# Fitting a minibinder to a DUF38 protein

The surface this binder covers pairs an exposed beta-strand edge with a largely hydrophobic patch beside a short helix. It belongs to a DUF38 domain-containing protein from Caenorhabditis nigoni. All structures and effects described here are predictions, and none rests on a measurement.

Target sequence: MDQIFPFLLALNPGELESIHLRTIRPAERDQILRIFETEQFKQAKHVQLRMHLDEDDLLKFRHLKSFKCSLDSEKLVDIQRVREIISNFEQFESCELIHHYLEDEFLLRSIGEALGEEIPFGPLKTITHRYQIRESNEYLEFKIEDEKYYYCTIKITKTR

Starting 72-residue binder: EEEEEELTEEEQKLLDKGKERLEKKGKDPEILKAFAKAAKRFDFYLTSKKTGKTVKANKLSEKAEDEVIDLM

Co-folded model of the target and the binder:
Amino acid sequence: MDQIFPFLLALNPGELESIHLRTIRPAERDQILRIFETEQFKQAKHVQLRMHLDEDDLLKFRHLKSFKCSLDSEKLVDIQRVREIISNFEQFESCELIHHYLEDEFLLRSIGEALGEEIPFGPLKTITHRYQIRESNEYLEFKIEDEKYYYCTIKITKTR
Amino acid sequence: EEEEEELTEEEQKLLDKGKERLEKKGKDPEILKAFAKAAKRFDFYLTSKKTGKTVKANKLSEKAEDEVIDLM
């Protein structure tokens, strides 16, 4: 039996501001999908899930002010899709996405080029990118940092 | 359910104490057993909307039971 759900479902959704769930191993996808259906998740404002998600899974985070999660490690992140999804989030303030992709030694460069940034030659540790949200005075600020060897962090903040 | 966690004698005694509190609130006392088992495999940090206080529910204790019950 899935041990987390009897406990999670017993919590009062009206009492929870944030939920941080960490596992020793990544959760199975069917467990992730069940979490998204709970009132506890739907009424939270801040969520941290140490679970690997696809870009389209981020659509479930529309109600959140902030979130942190990991992205699927089996492919290079579609950062343009991430930008498109988050740009439509009205309540959004910030997030941090952890991305690991072993097949690309130049992971940071690949992401920066997909955002349309001109990337200079040489060592690359950080990329910043600013995107104006369509029909808005608000911007998404991206800060993508190389965490050496295994992954990068993608921090996205909505600013005015 | 591949890796069910067993409860120690101390954990079982804590469950017995918390069971009466949940029954007085009209809640299923088996929720504390679910919490105790979940806490062996997951770290939970739950922040209360009313108090802003974060409950670290990563092991069974009398304090963790009290704080978790207050979120129910």

The binder lays a strand, roughly F42 to T47, alongside target residues E17 to T23, while two binder helices cover target Q3, P6, F7 and A10. Each round mutates the working design, the best one so far, and only improvements are carried forward.

## The paired strand and its flanking helices

Q: Is the Y45E variant predicted to be a stronger binder than the starting design?

A: No, about equivalent. Like tyrosine, glutamate at this strand position rests against target H20 and shares a backbone hydrogen bond with it, which suggests the ring is dispensable. Elsewhere, some packing is gained and binder K50 loses its salt bridge to target E15. The starting design stays.

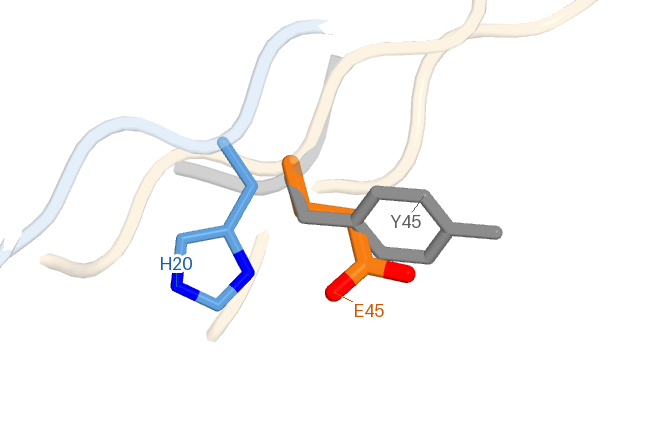
Y45E beside target H20, with the old side chain gray, the new one orange and the target blue. Only one of the repeated predictions is pictured each time, with dashes for its possible hydrogen bonds; some don't hold up in repeat predictions, and the text doesn't count them.

Q: Is predicted binding better after L15I and R41K, or not?

A: Better, yes. At the end of the binder's second helix, R41 only grazes target R22, T23 and I24, whereas K41 makes a backbone hydrogen bond with I24. Position 15, in the first helix, has no lasting target contact either way. The new bond may extend the strand pairing, but neither mutation is tested alone. Both enter the working design.

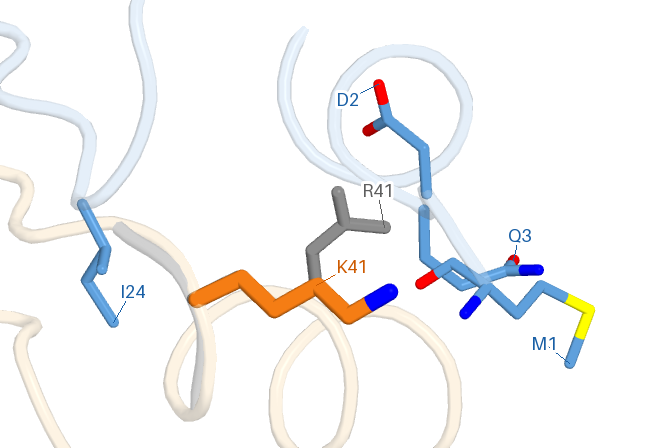
R41K with target M1, D2, Q3 and I24.

Q: Could you tell me whether F35Y together with L71I is likely to hurt the interaction?

A: Yes, the pair likely hurts it. Binder Y35 still lies against target F7. In the third helix, I71 keeps leucine's contacts with target N12 and L16 and adds L11 and E15. However, binder K41 loses its bond to target I24, and binder K37 leaves target Q3. Those losses may outweigh the gains, though the blame cannot be divided between the mutations.

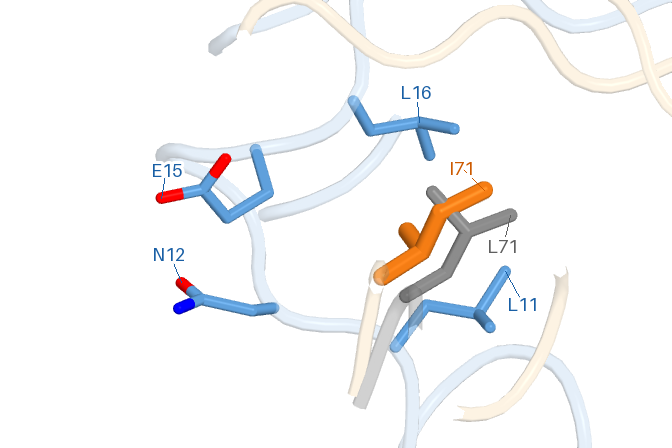
L71I among target L11, N12, E15 and L16.

Q: Suppose someone swaps in D43P. Would that be an upgrade for predicted binding?

A: No, a downgrade. On the binder strand, D43 holds target R22 through packing, a backbone hydrogen bond and a salt bridge, while proline hardly reaches it. Proline has neither a negative charge nor a backbone NH, so it is probably a poor partner for an arginine on a strand edge.

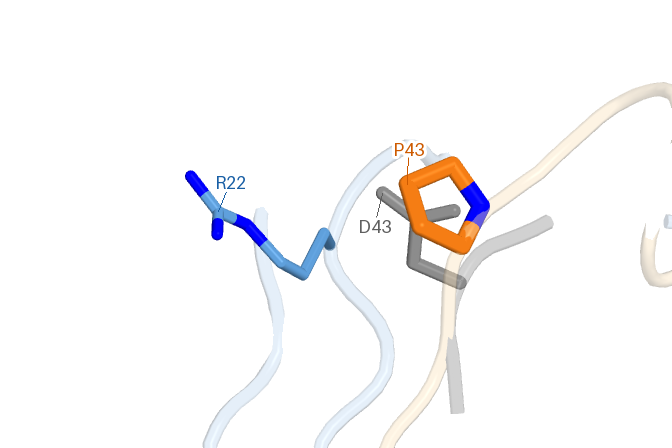
D43P opposite target R22.

Q: Is the S48K variant expected to bind more strongly than the working design?

A: No, more weakly. Both serine and lysine, at the end of the binder strand, merely brush target E15 and E17, so the added positive charge finds no salt bridge. Farther away, binder K41 loses its bond to target I24, but the local contacts do not explain the result.

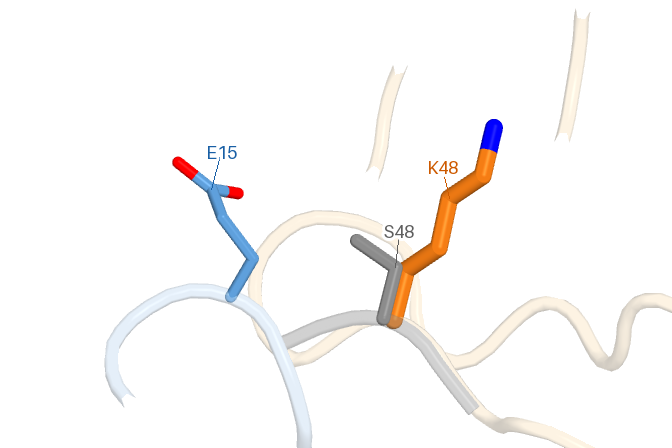
S48K near target E15.

Q: Is modelled binding better after F42W, or not?

A: Better, yes. Phenylalanine at the start of the binder strand touches target I4, L21 and T23. Tryptophan keeps these and also reaches target R22 and M51, while the backbone of binder K41 gains a hydrogen bond to target T23. The larger ring seems to fill this mostly hydrophobic site more fully. W42 joins the working design.

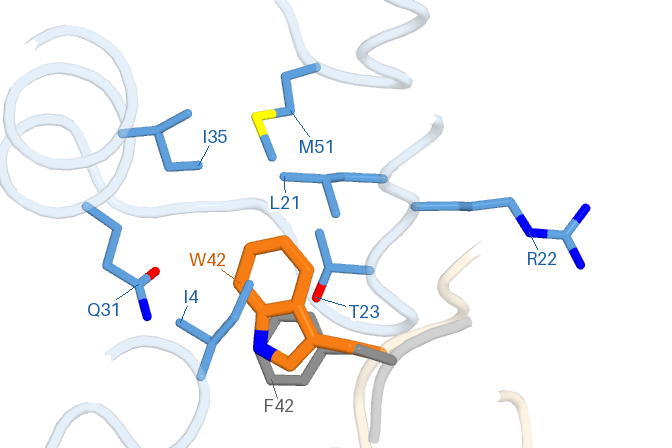
F42W with target I4, L21, R22, T23 and M51.

Q: Are W42F and Y45K together likely to hurt the interaction with the target?

A: Yes, they likely hurt it. Phenylalanine gives up target R22 and M51, while binder K45 preserves tyrosine's contacts with target H20. Undoing the previous round could account for the decline, so the lysine's own effect remains unknown.

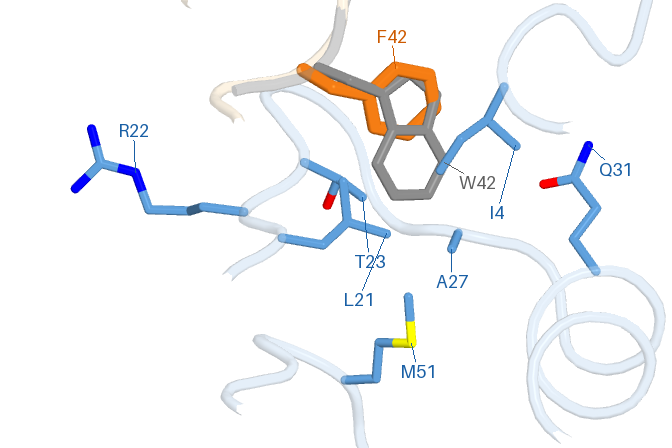
W42F with target I4, L21, R22, T23 and M51.

Q: Suppose D43P is made with W42 now beside it. Would that be a predicted upgrade?

A: No, a large downgrade. This time proline retains packing and a backbone hydrogen bond with target R22, but the salt bridge disappears again, and binder W42 comes away from target I4. The missing charge pair is common to both proline rounds, and the rigid backbone may also disturb its neighbor.

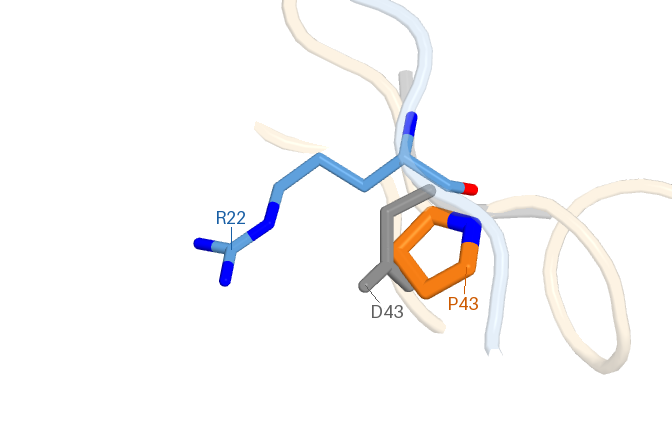
D43P alongside target R22.

## The helices over the hydrophobic patch

Q: Is the variant with V68W and L71S predicted to be a stronger binder than the working design?

A: No, far weaker. In the binder's third helix, V68 sits against target F7, while L71 touches target L16 and bonds to the backbone of N12. The variant cannot be placed reliably on the target, so its contacts are unknown. Crowding at 68 and lost hydrophobic bulk at 71 are both plausible causes.

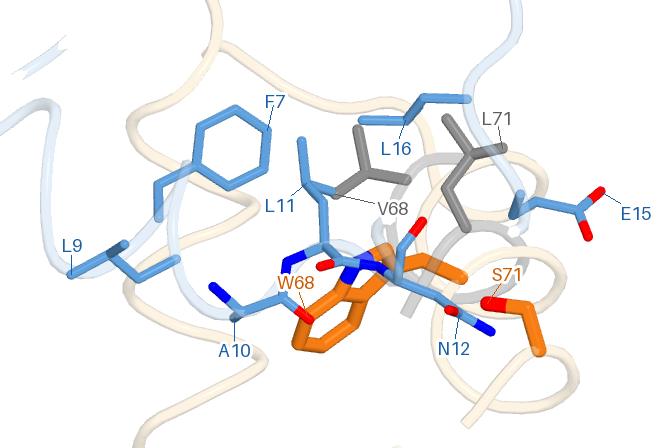
V68W and L71S, laid onto the earlier design's pose, near target F7, L11, N12 and L16.

Q: Is computed binding better after V68F alone, or not?

A: Not better, and in fact much worse. Phenylalanine keeps valine's contact with target F7 and adds L11, but binder M72 loses its hold on those same residues. The ring appears to displace a useful neighbor, which would fit the previous round if this position has room only for a small side chain.

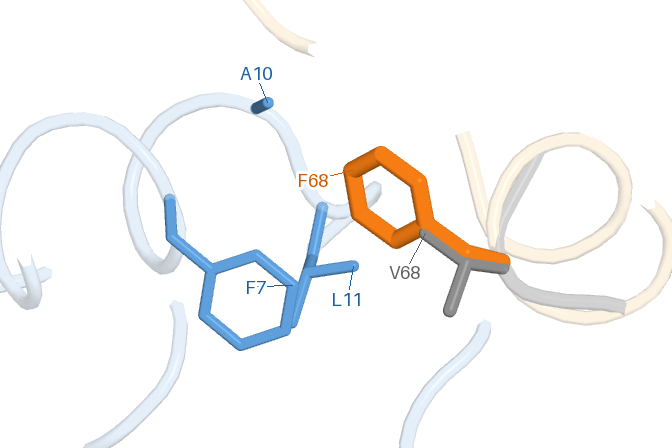
V68F with target F7, A10 and L11.

Q: Could you tell me whether L71Y is likely to hurt the interaction?

A: Yes, it likely does. Tyrosine maintains the backbone bond to target N12 and the packing against L16, and it also meets E15. Meanwhile binder T47 loses its packing with target E17 and a hydrogen bond to S18. Accommodating the ring may unsettle the nearby end of the strand.

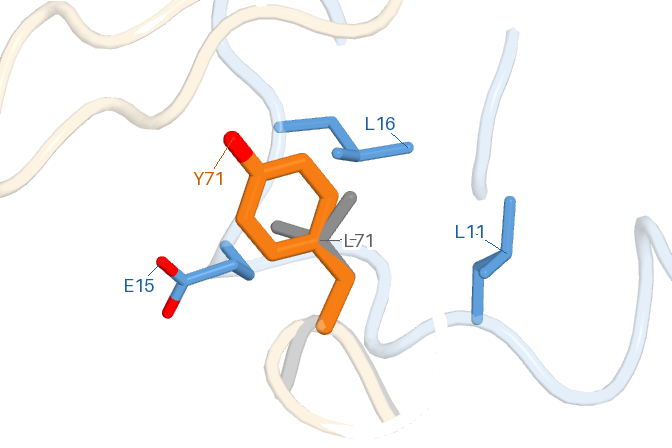
L71Y beside target L11, E15 and L16.

Q: Suppose someone swaps in I31W. Would that be an upgrade for modelled binding?

A: No, a downgrade. Isoleucine in the second helix touches target A10, and tryptophan adds both packing against target F7 and a hydrogen bond to its backbone. Yet binder M72 loses F7, and binder T47 and S48 lose hydrogen bonds to target S18 and E15. The extra bulk seems to cost more than it brings.

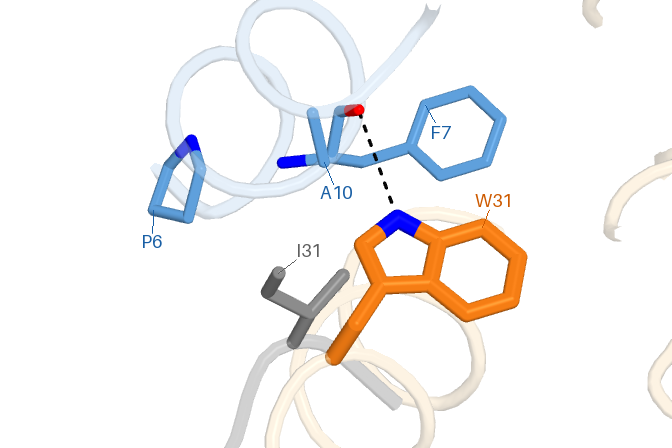
I31W with target P6, F7 and A10.

Q: Is the K27I variant predicted to bind more strongly than the working design?

A: No, about the same. Lysine in this binder loop only skims target A10, and isoleucine makes no consistent contact. A hydrophobic side chain presumably gains little where it has no target surface to bury. K27 stays.

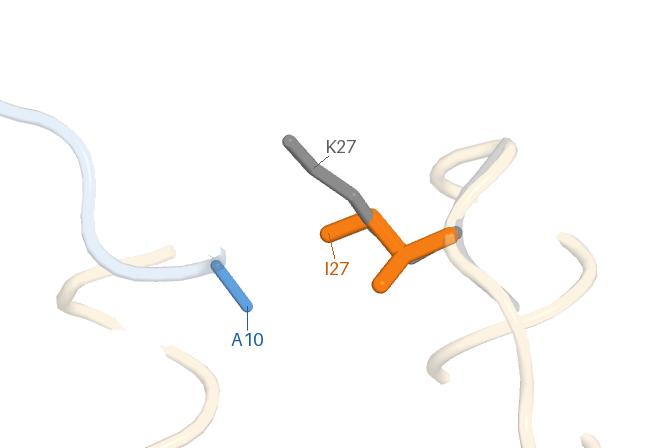
K27I near target A10.

## Where the strand and helices meet the target's N-terminus

Q: Is predicted binding better after W42F and E67A, or not?

A: Not better. It is far worse. Phenylalanine again surrenders target R22 and M51, and binder K41 loses its bond to target T23. Position 67, in the third helix, has no stable target contact as either residue. The size of the drop hints that E67A adds an indirect cost, but the contacts do not show how.

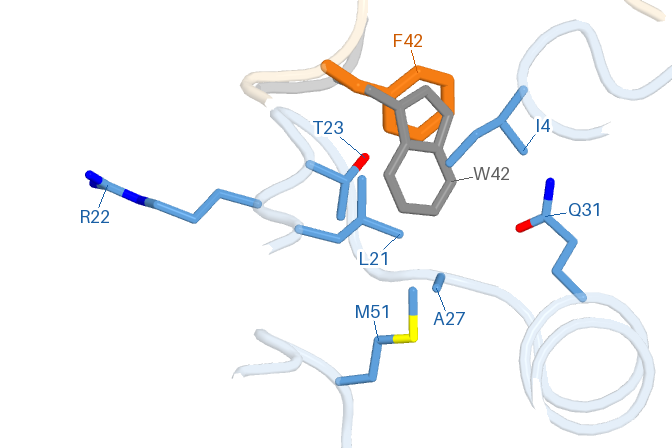
W42F among target I4, L21, R22, T23 and M51.

Q: Is A38G likely to hurt the interaction with the target?

A: Yes, it likely hurts it. Alanine in the second helix rests against target Q3, which glycine scarcely touches. Hydrogen bonds from binder T47 and S48 to target S18 and E15 also vanish. Glycine removes a methyl group and tends to loosen helices, and either effect could matter here.

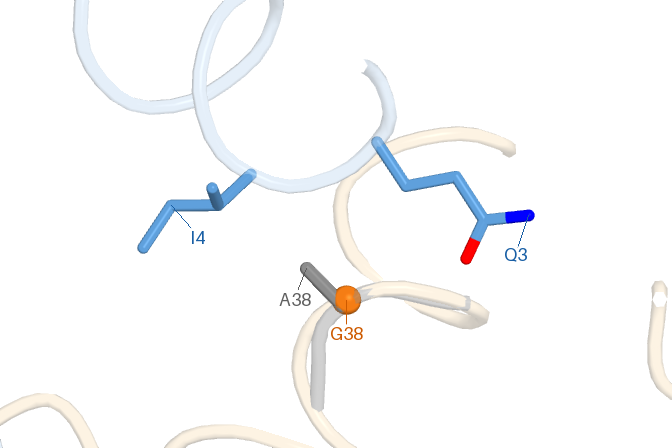
A38G beside target Q3 and I4.

Q: Suppose someone swaps in F44I. Would that be an upgrade for predicted binding?

A: Yes, an upgrade. In the middle of the binder strand, isoleucine touches the same target residues as phenylalanine: I4, F7 and L21. The gains come nearby, where binder W42 adds packing and a hydrogen bond with target D2, and binder L46 reaches target L16. A smaller, beta-branched side chain suits a strand and may let its neighbors settle closer. I44 is carried forward.

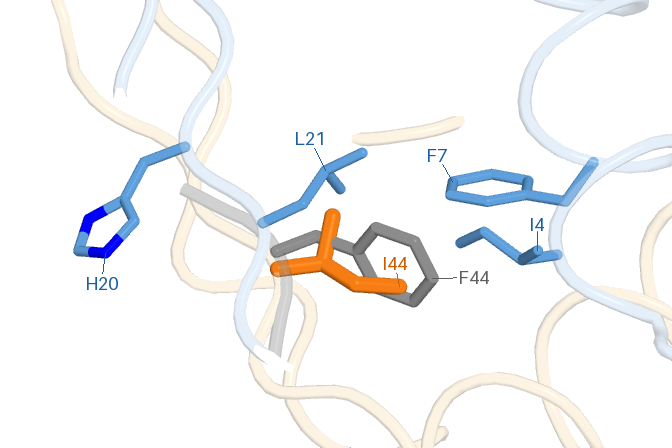
F44I with target I4, F7, H20 and L21.

Q: With I44 in place, is the W42F variant predicted to be stronger than the working design?

A: No, weaker. Tryptophan spans target D2, I4, L21, R22, T23 and M51, whereas phenylalanine retains only I4 and T23 and loses the hydrogen bond to D2. With no other mutation involved, this comparison supports tryptophan's value, probably through its broader reach.

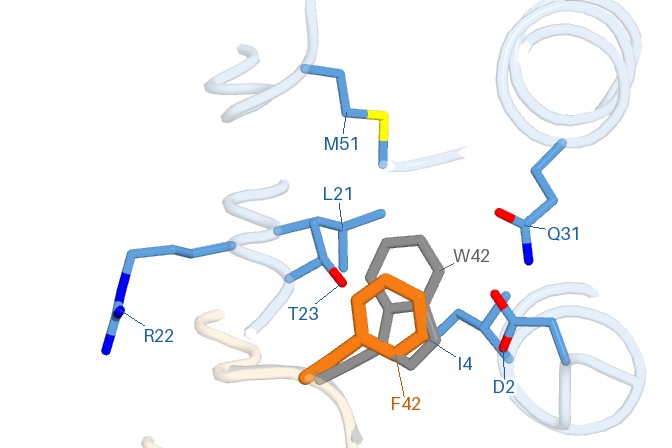
W42F with target D2, I4, L21, R22, T23 and M51.

## The whole interface

The best design overall carries L15I, R41K, F42W and F44I. It is predicted to bind far better than the starting design, and its interface is modelled with confidence.

Final sequence: EEEEEELTEEEQKLIDKGKERLEKKGKDPEILKAFAKAAKKWDIYLTSKKTGKTVKANKLSEKAEDEVIDLM

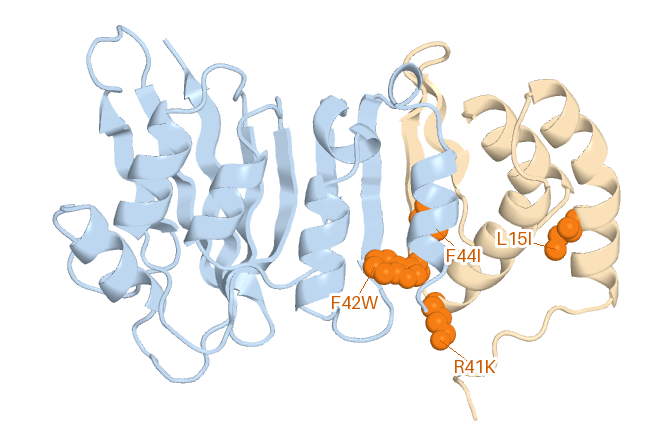
The final complex, with the target pale blue, the binder pale orange and the side chains that differ from the start as orange spheres.

The predictions favor a binder strand that pairs with the target's edge from E17 to R22, with further backbone bonds from binder K49 to target E15 and binder K41 to target I24. Along that strand they favor a broad tryptophan at 42, reaching target M51, and a compact isoleucine at 44 against target I4, F7 and L21. Binder L46 continues this hydrophobic row, although it is never varied. On the other face, an acidic residue at 43 suits target R22, while position 45 accepts either tyrosine or glutamate. Binder K41 and I15 are supported only as a pair.

In the helices, the predictions favor modest nonpolar side chains: binder I31 at target A10, A38 at target Q3, V68 at target F7 and L71 at target L16, with room left for binder M72. They argue against proline at binder position 43, glycine at 38, lysine at 48, a smaller ring at 42 and aromatic bulk at 31, 71 and especially 68, where new contacts come at the expense of those the neighbors already make.